The starting design is a 65-residue minibinder that rests a helix against a hemopexin repeat-containing protein from Streptosporangium sandarakinum and pairs a short strand with one of that target's strands. The structures described here, and every effect on binding, are computed predictions rather than measurements.

Target sequence: MGTGVHFFRAGQCLRYDRGEDAAGVSLAVRGNWPGIAEAGFDQPDAAVNLETGKVFFFRGPDYVRYDIATDRADSGYPLPIAGNWPGLREAGFDADIDAAANWGNGKVYLFKGPNYLRYDIATDRADPGYPLPIAGNWPGLREAGFDANIDAAINWGNGKVYLFKGPNYLRYDIATDRADPGYPLP

Starting binder sequence: KKKFYKKMLEDENSPYGKVVKKFLEVEYGLFSEEFIAMFDDDDIDDFLEDFFKNIKLKAVDIDKK

Backbone model:
Amino acid sequence: MGTGVHFFRAGQCLRYDRGEDAAGVSLAVRGNWPGIAEAGFDQPDAAVNLETGKVFFFRGPDYVRYDIATDRADSGYPLPIAGNWPGLREAGFDADIDAAANWGNGKVYLFKGPNYLRYDIATDRADPGYPLPIAGNWPGLREAGFDANIDAAINWGNGKVYLFKGPNYLRYDIATDRADPGYPLP
Amino acid sequence: KKKFYKKMLEDENSPYGKVVKKFLEVEYGLFSEEFIAMFDDDDIDDFLEDFFKNIKLKAVDIDKK
Repeated sequence: MGTGVHFFRAGQCLRYDRGEDAAGVSLAVRGNWPGIAEAGFDQPDAAVNLETGKVFFFRGPDYVRYDIATDRADSGYPLPIAGNWPGLREAGFDADIDAAANWGNGKVYLFKGPNYLRYDIATDRADPGYPLPIAGNWPGLREAGFDANIDAAINWGNGKVYLFKGPNYLRYDIATDRADPGYPLP
Repeated sequence: KKKFYKKMLEDENSPYGKVVKKFLEVEYGLFSEEFIAMFDDDDIDDFLEDFFKNIKLKAVDIDKK
């Protein structure tokens, strides 16, 4: 995992360097992410790096697979989430996913509205027993106002996942499985 | 008067504030000391409040230049 986190807003993208703790310049997605803006994904709903050499962008009912090595969207995309992400249709996660994060343990967590879903990378399907409510299953999130409509989730590579919602962010500790004290912060 | 959103953007320890500041710089030419000084403190905080009501940052970790 490198040091870069890319943030997207309003057709713009910037790279945040976690090692230098510094934000880069904002650039248009069009022209800097080949195939992404052309597919209508310059304002994605969610994105996740599966650490398979591919990044997945979600928007509405569709997704695009982006190849890191070639630095372009793969041909044949976008595709519908339904039918291509086993278990998501049945769980109501086949459109409008709010956020997605790779937990670094073979699982991806998807968030939508008040619910979340765990997806297994190796089996390429949703785990049984999902979706579940965020409230009550993510210690600290209800009290922080993060129990629904999370805007983004990103594994920072230091044992922490950052969650973003509106003007606030929250650091969640993977090992203790709870929000860190002192969060949320503006 | 409270300067909550302005203080958030000036927080050297906030990755969120740093990112939002850069997006605002492109969108509005914000973050020159001259630009910020042209606003009444109440006007800047009202502008930022509206901006944050409509913000939904999205993010992914990727090795890309």

On the binder's second helix, Y16 lies against target F164, P167 and Y169, while V19 and F23 cover target F7 and L14. Binder K18 and E27 form salt bridges with target D21 and R9, respectively. Near the binder's C-terminus, K58, V60 and I62 make backbone hydrogen bonds to target F8, H6 and G4. Each mutant is compared with the parent sequence, the best design up to that point, and substitutions always refer to the binder.

K22→Q + L57→I is predicted to boost binding. On the second helix, Q22 keeps the lysine's contact with target L14 and trades A23 for G24. In the loop before the strand, I57 still touches target R9 and now also reaches F7. That extra hydrophobic packing may help, though the two substitutions cannot be judged separately. Both enter the parent sequence.

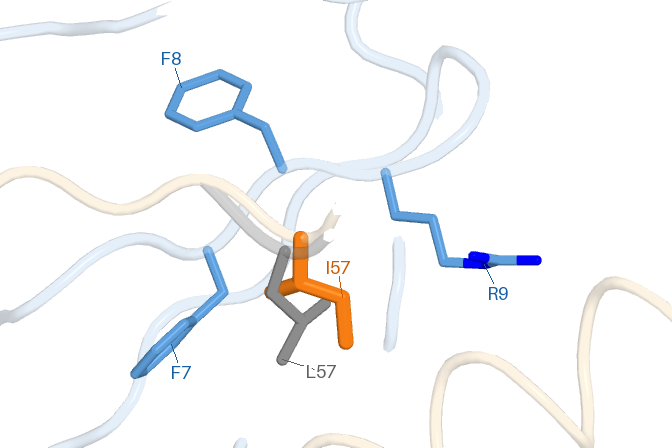
L57→I beside target F7, F8 and R9, with the old side chain gray, the new one orange and target residues blue. These views use one predicted model apiece and draw its polar contacts as dashes; the text counts only contacts that most of the models share.

V26→I + A59→Q is predicted to diminish binding sharply. The mutant has no reliable placement on the target, so only the old contacts can guide us: helical V26 touches target Q12 and S26, and A59, in the strand, sits against target F7. Both replacements are larger and might crowd these sites. Neither is kept.

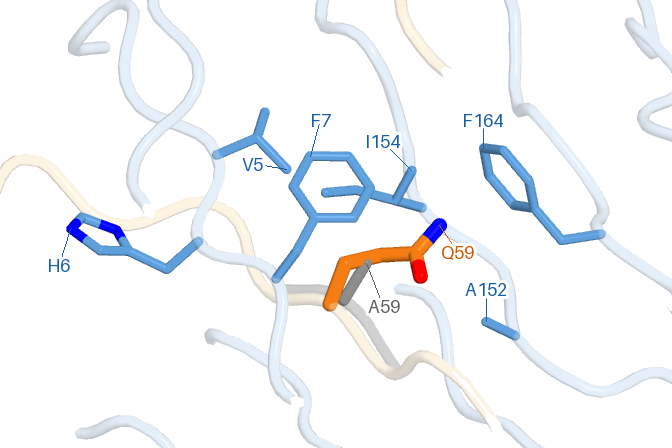
A59→Q near target F7, A152, I154 and F164.

For K18→R + F23→Y + K56→Y + K58→L, the prediction is again greatly diminished binding, and the binder's position becomes uncertain. Leucine cannot reproduce the side-chain hydrogen bonds from K58 to the backbone of target D45, D98 and D151. Tyrosine adds a hydroxyl to the closely packed F23 ring, and the other substitutions alter residues that meet target D21 and D151. Any of these could contribute, and the parent stands.

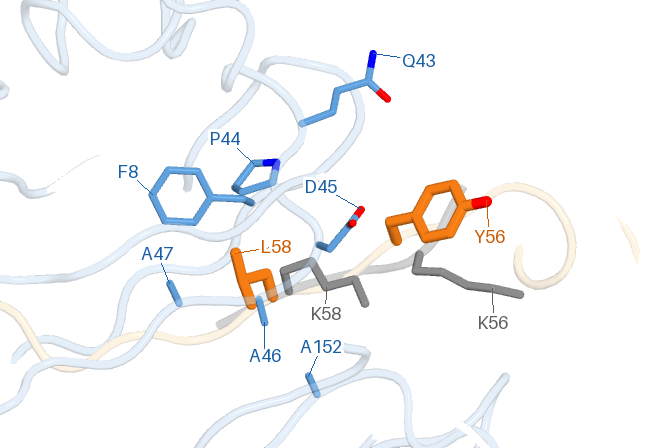
K58→L and K56→Y near target F8, P44, D45 and A152.

Y16→I is predicted to diminish binding severely. Isoleucine still touches target F164 and Y169, but loses both the packing on P167 and the hydrogen bond to the G166 backbone. Because this is a lone substitution, it points directly to position 16: the site appears to favor a long, flat ring with a polar tip. Tyrosine stays.

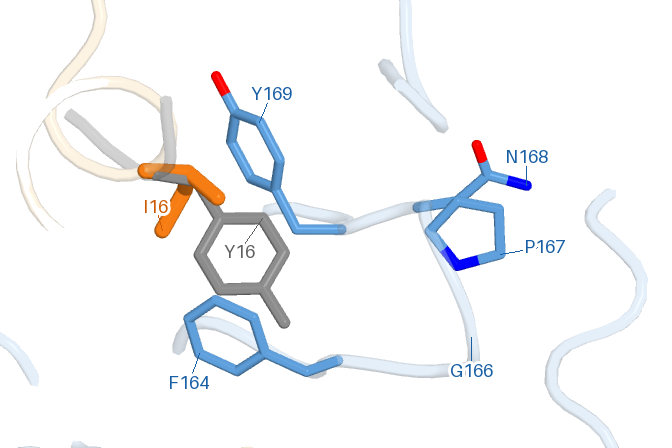
Y16→I among target F164, G166, P167 and Y169.

With V60→P, predicted binding is also heavily diminished, and no dependable complex emerges. Valine, in the middle of the binder's strand, pairs its backbone with target H6 and packs against target A47, V48 and N49. Proline has no backbone NH to donate and fits poorly into a regular strand, so disrupted pairing is the likely cause. The substitution is dropped.

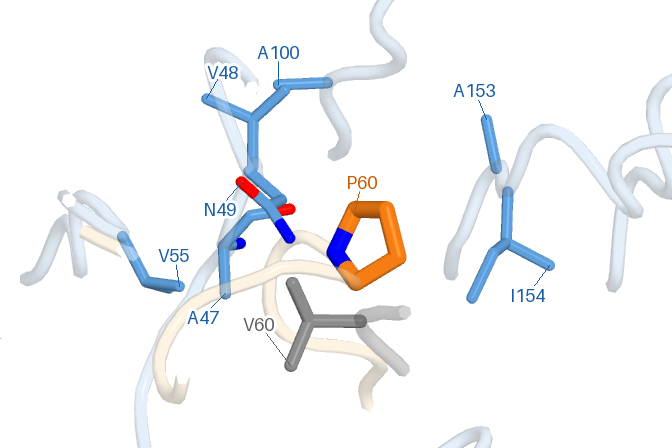
V60→P laid onto the parent's pose, near target A47, V48, N49 and V55.

M8→L is predicted to boost binding. Methionine, on the first helix, touches only target P186; leucine keeps that contact and adds target P167 and Y169, and neighboring binder K7 also comes to rest on P186. A branched, less flexible side chain plausibly settles better against these rings. L8 is carried forward.

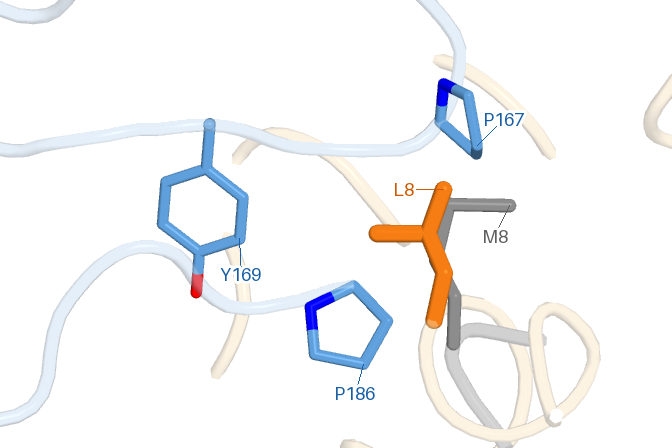
M8→L beside target P167, Y169 and P186.

A further predicted boost comes from I55→S + I62→L. In the loop before the strand, serine preserves the contacts with target R9 and A10 and adds a hydrogen bond to the A10 backbone. Just past the strand, L62 meets the same target residues as isoleucine, including H6, W33, V55 and I68. The new hydrogen bond or a subtly better leucine fit could be responsible. This mutant becomes the parent.

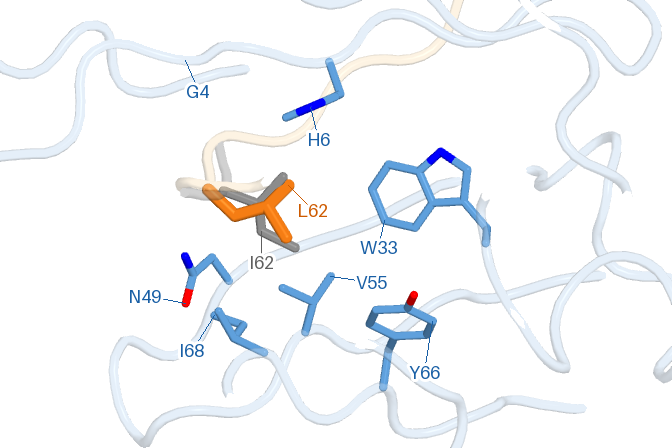
I62→L among target H6, W33, V55 and I68.

F52→H + D61→T is predicted to diminish binding. The local changes look favorable: H52, on the fourth helix, retains packing on target G166 and P167 and gains a hydrogen bond to the G166 backbone, while T61 removes a negative charge near target E51. However, binder Y5 and L8 lose contact with target P167, and L8 also leaves P186. That lost packing may outweigh the gains, and both substitutions are set aside.

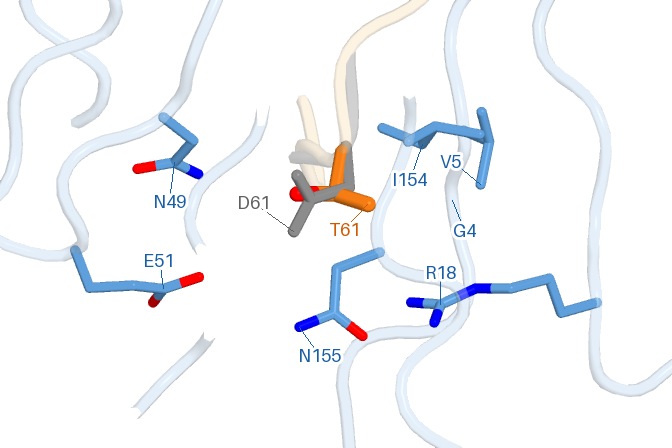
D61→T near target N49, E51 and I154.

V60→L leaves predicted binding essentially unchanged. Leucine maintains the pairing with target H6 and extends to target F8, W33 and F57. Meanwhile, binder L62 loses its packing on H6, and its backbone bond to target G4 passes to binder D63. The larger side chain seems to be accommodated at its neighbor's expense, so more contacts need not mean a better design. The parent keeps valine.

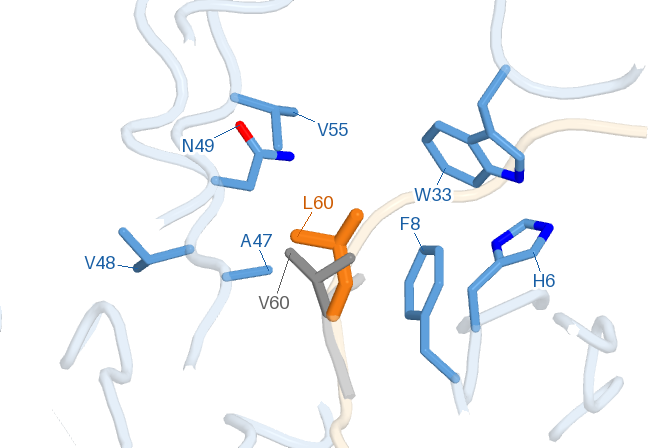
V60→L among target H6, F8, W33, A47 and V55.

V26→A + F31→T + D43→E + N54→K is predicted to boost binding. Alanine only grazes target Q12 and S26, where valine packs on S26, and K54 just brushes target R9. Positions 31 and 43 have no lasting contact with the target before or after. Elsewhere, binder S14 gains packing on target Y169, but the contacts offer no clear explanation for the improvement. All four pass into the parent sequence.

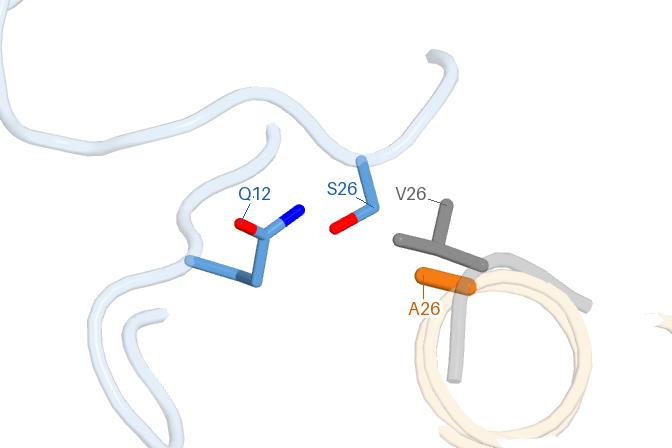
V26→A beside target Q12 and S26.

F4→E makes no appreciable difference to predicted binding. In this parent, the N-terminal phenylalanine makes no stable contact with the target, and neither does its replacement, which probably explains why such a large chemical change is tolerated. It is not adopted.

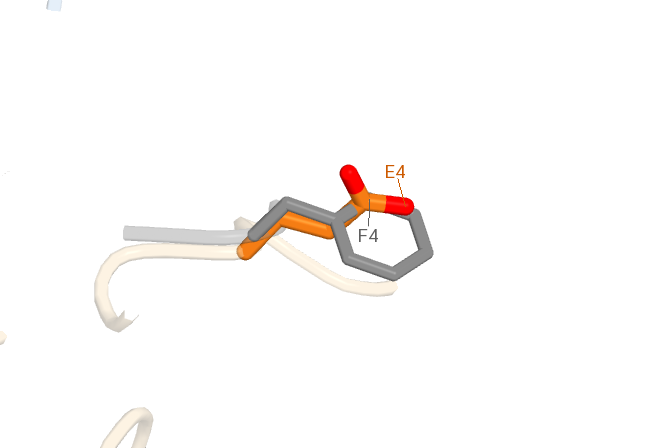
F4→E, with no target residue close enough to be drawn.

Diminished binding is predicted for S14→M + S55→E + A59→M + D61→E. The loop residue M14 loses serine's hydrogen bond to target Y169, and E55 loses the one to the backbone of target A10. In the strand, M59 reaches further, to target A152 and F164, while E61 slips off target I154. Binder Y16 also loses its hold on target G166 and P167, perhaps because M59 crowds it near F164. The parent is retained.

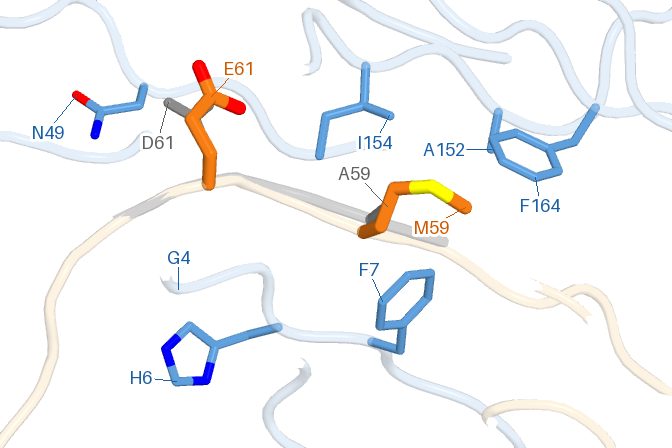
A59→M and D61→E near target F7, N49, A152, I154 and F164.

F23→W + E27→W + K58→M + V60→S is predicted to diminish binding. W23 hydrogen-bonds to target S26 but no longer packs on Q12, C13 or L14, and W27 gives up the salt bridge to target R9. S60 hydrogen-bonds to the backbone of target A47 but leaves V48, N49 and V55. M58 loses the lysine's bonds to the backbone of target D45, D98 and D151, yet binder K56 takes them over, hinting that this site attracts an ammonium group. Reduced packing at 23 and 60 is a possible cause of the decline, and nothing is carried forward.

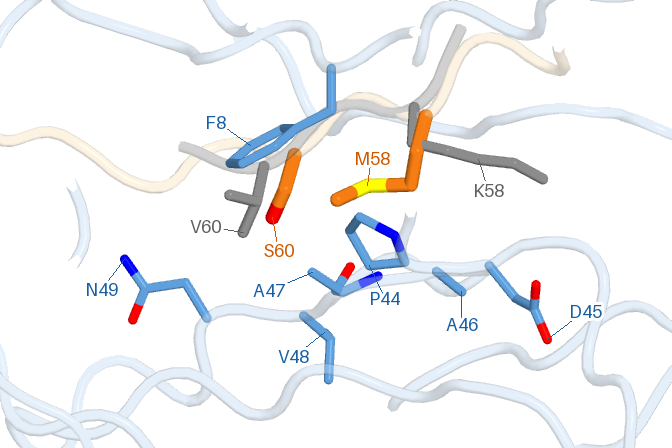
K58→M and V60→S near target F8, D45, A47 and N49.

Q22→Y + S55→E likewise diminishes predicted binding. Tyrosine leaves target L14 and lies along target A23, G24 and V25, while glutamate again forfeits the serine's hydrogen bond to the target A10 backbone. Both mutants containing E55 fare worse than their parent, which casts suspicion on it, although it never appears alone. Q22 and S55 remain.

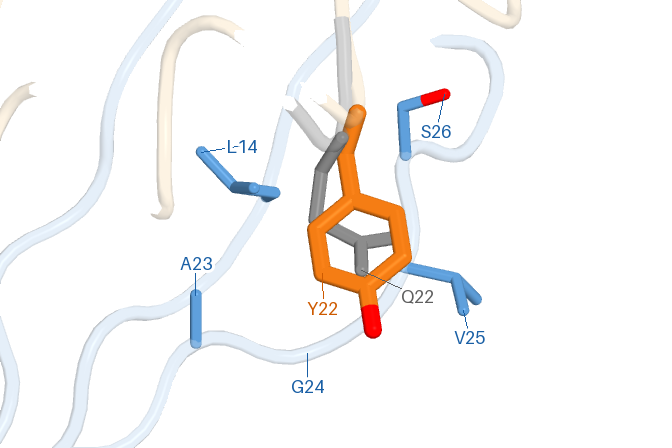
Q22→Y near target L14, A23, G24 and V25.

E27→L is predicted to leave binding about where it was. The salt bridge from the second helix to target R9 disappears, and leucine only skims the arginine. This ion pair evidently adds little, as is common where water competes for both charges. With no gain, glutamate stays.

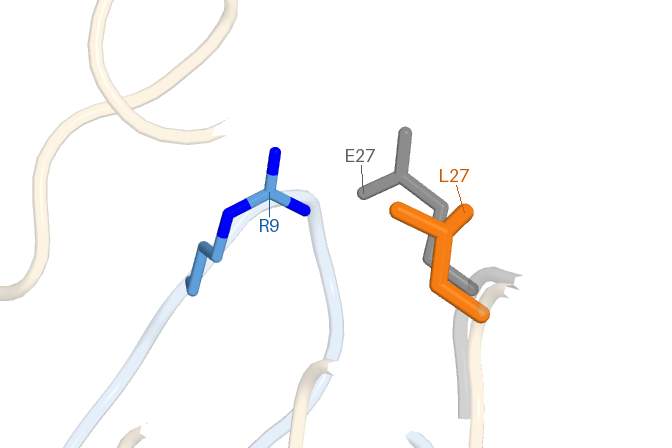
E27→L beside target R9.

Predicted binding also holds steady with K21→Q + F47→V. These positions, on the second and fourth helices, make no persistent contact with the target in either form. Binder Q22 loses its contact with target G24, and S55 its hydrogen bond to target A10, without evident cost, so that bond is unlikely to explain the earlier results at 55 by itself. The parent is unchanged.

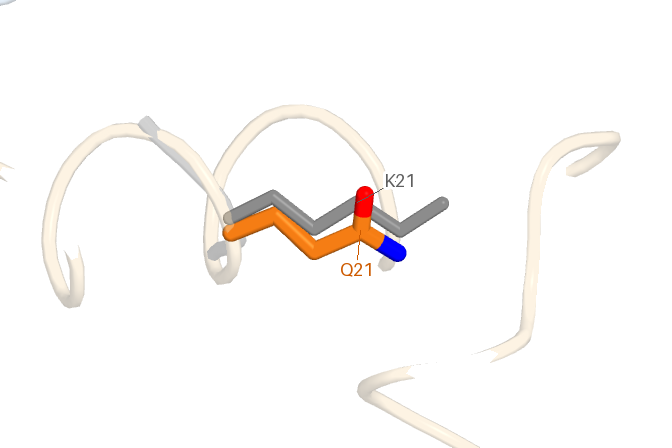
K21→Q, with no target residue near enough to be shown.

K18→Y + E27→D + V60→F + L62→Q is predicted to diminish binding drastically. Y18 loses the salt bridge to target D21, whereas D27 preserves the one to target R9. F60 reaches target H6, F8, W33 and F57, and Q62 withdraws from target H6, W33 and V55 packing while hydrogen-bonding to N49. The backbone pairing survives, so the trouble may lie in the lost charge pair or in placing a bulky ring and a polar amide in the same hydrophobic patch. The mutant is discarded.

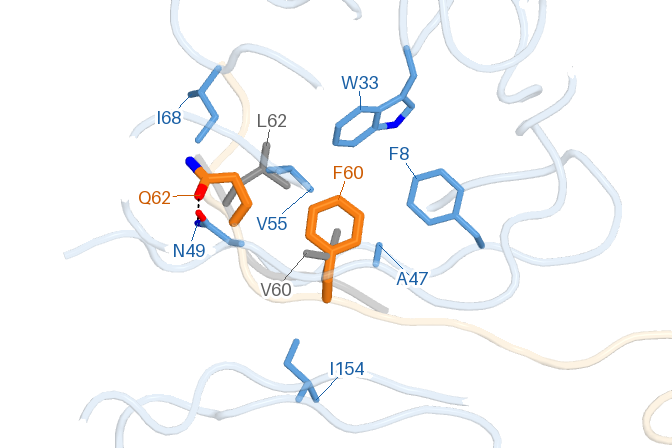
V60→F and L62→Q among target F8, W33, N49, V55 and I68.

The best design overall carries M8→L + K22→Q + V26→A + F31→T + D43→E + N54→K + I55→S + L57→I + I62→L. Its modelled interface is confident, and it is predicted to bind far better than the starting design.

Final binder sequence: KKKFYKKLLEDENSPYGKVVKQFLEAEYGLTSEEFIAMFDDDEIDDFLEDFFKKSKIKAVDLDKK

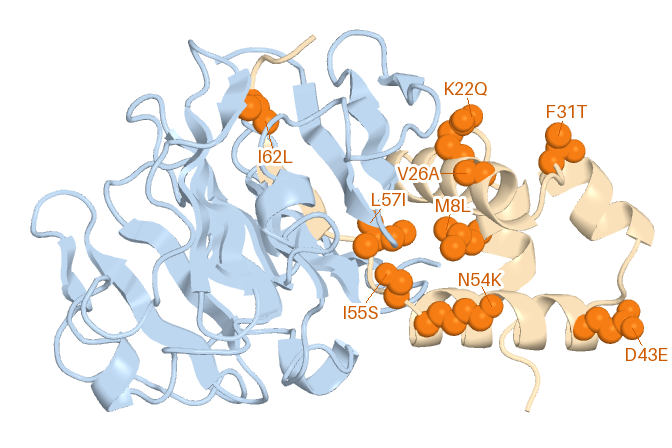
The whole final complex, with the target pale blue, the binder pale orange and side chains that differ from the start as orange spheres.

For this target, the predictions favor a binder whose residues 58 to 62 pair with the strand running from target G4 to F8. Position 60 suits a medium aliphatic side chain, valine or leucine, and should not be proline. Around target P167 and Y169, single substitutions support tyrosine over isoleucine at binder position 16 and leucine over methionine at position 8.

The other preferences rest on combined substitutions and are less certain. They favor phenylalanine at binder position 23 over target F7 and L14, aliphatic residues at 57 and 62, small residues at 26, 55 and 59, and lysines at 18 and 58 facing target D21 and the backbone around target D45, respectively. Binder positions 4, 21, 27 and 47 tolerate change. The predictions argue against extra bulk that displaces neighbors, and against trading hydrophobic packing at 60 and 62 for new hydrogen bonds.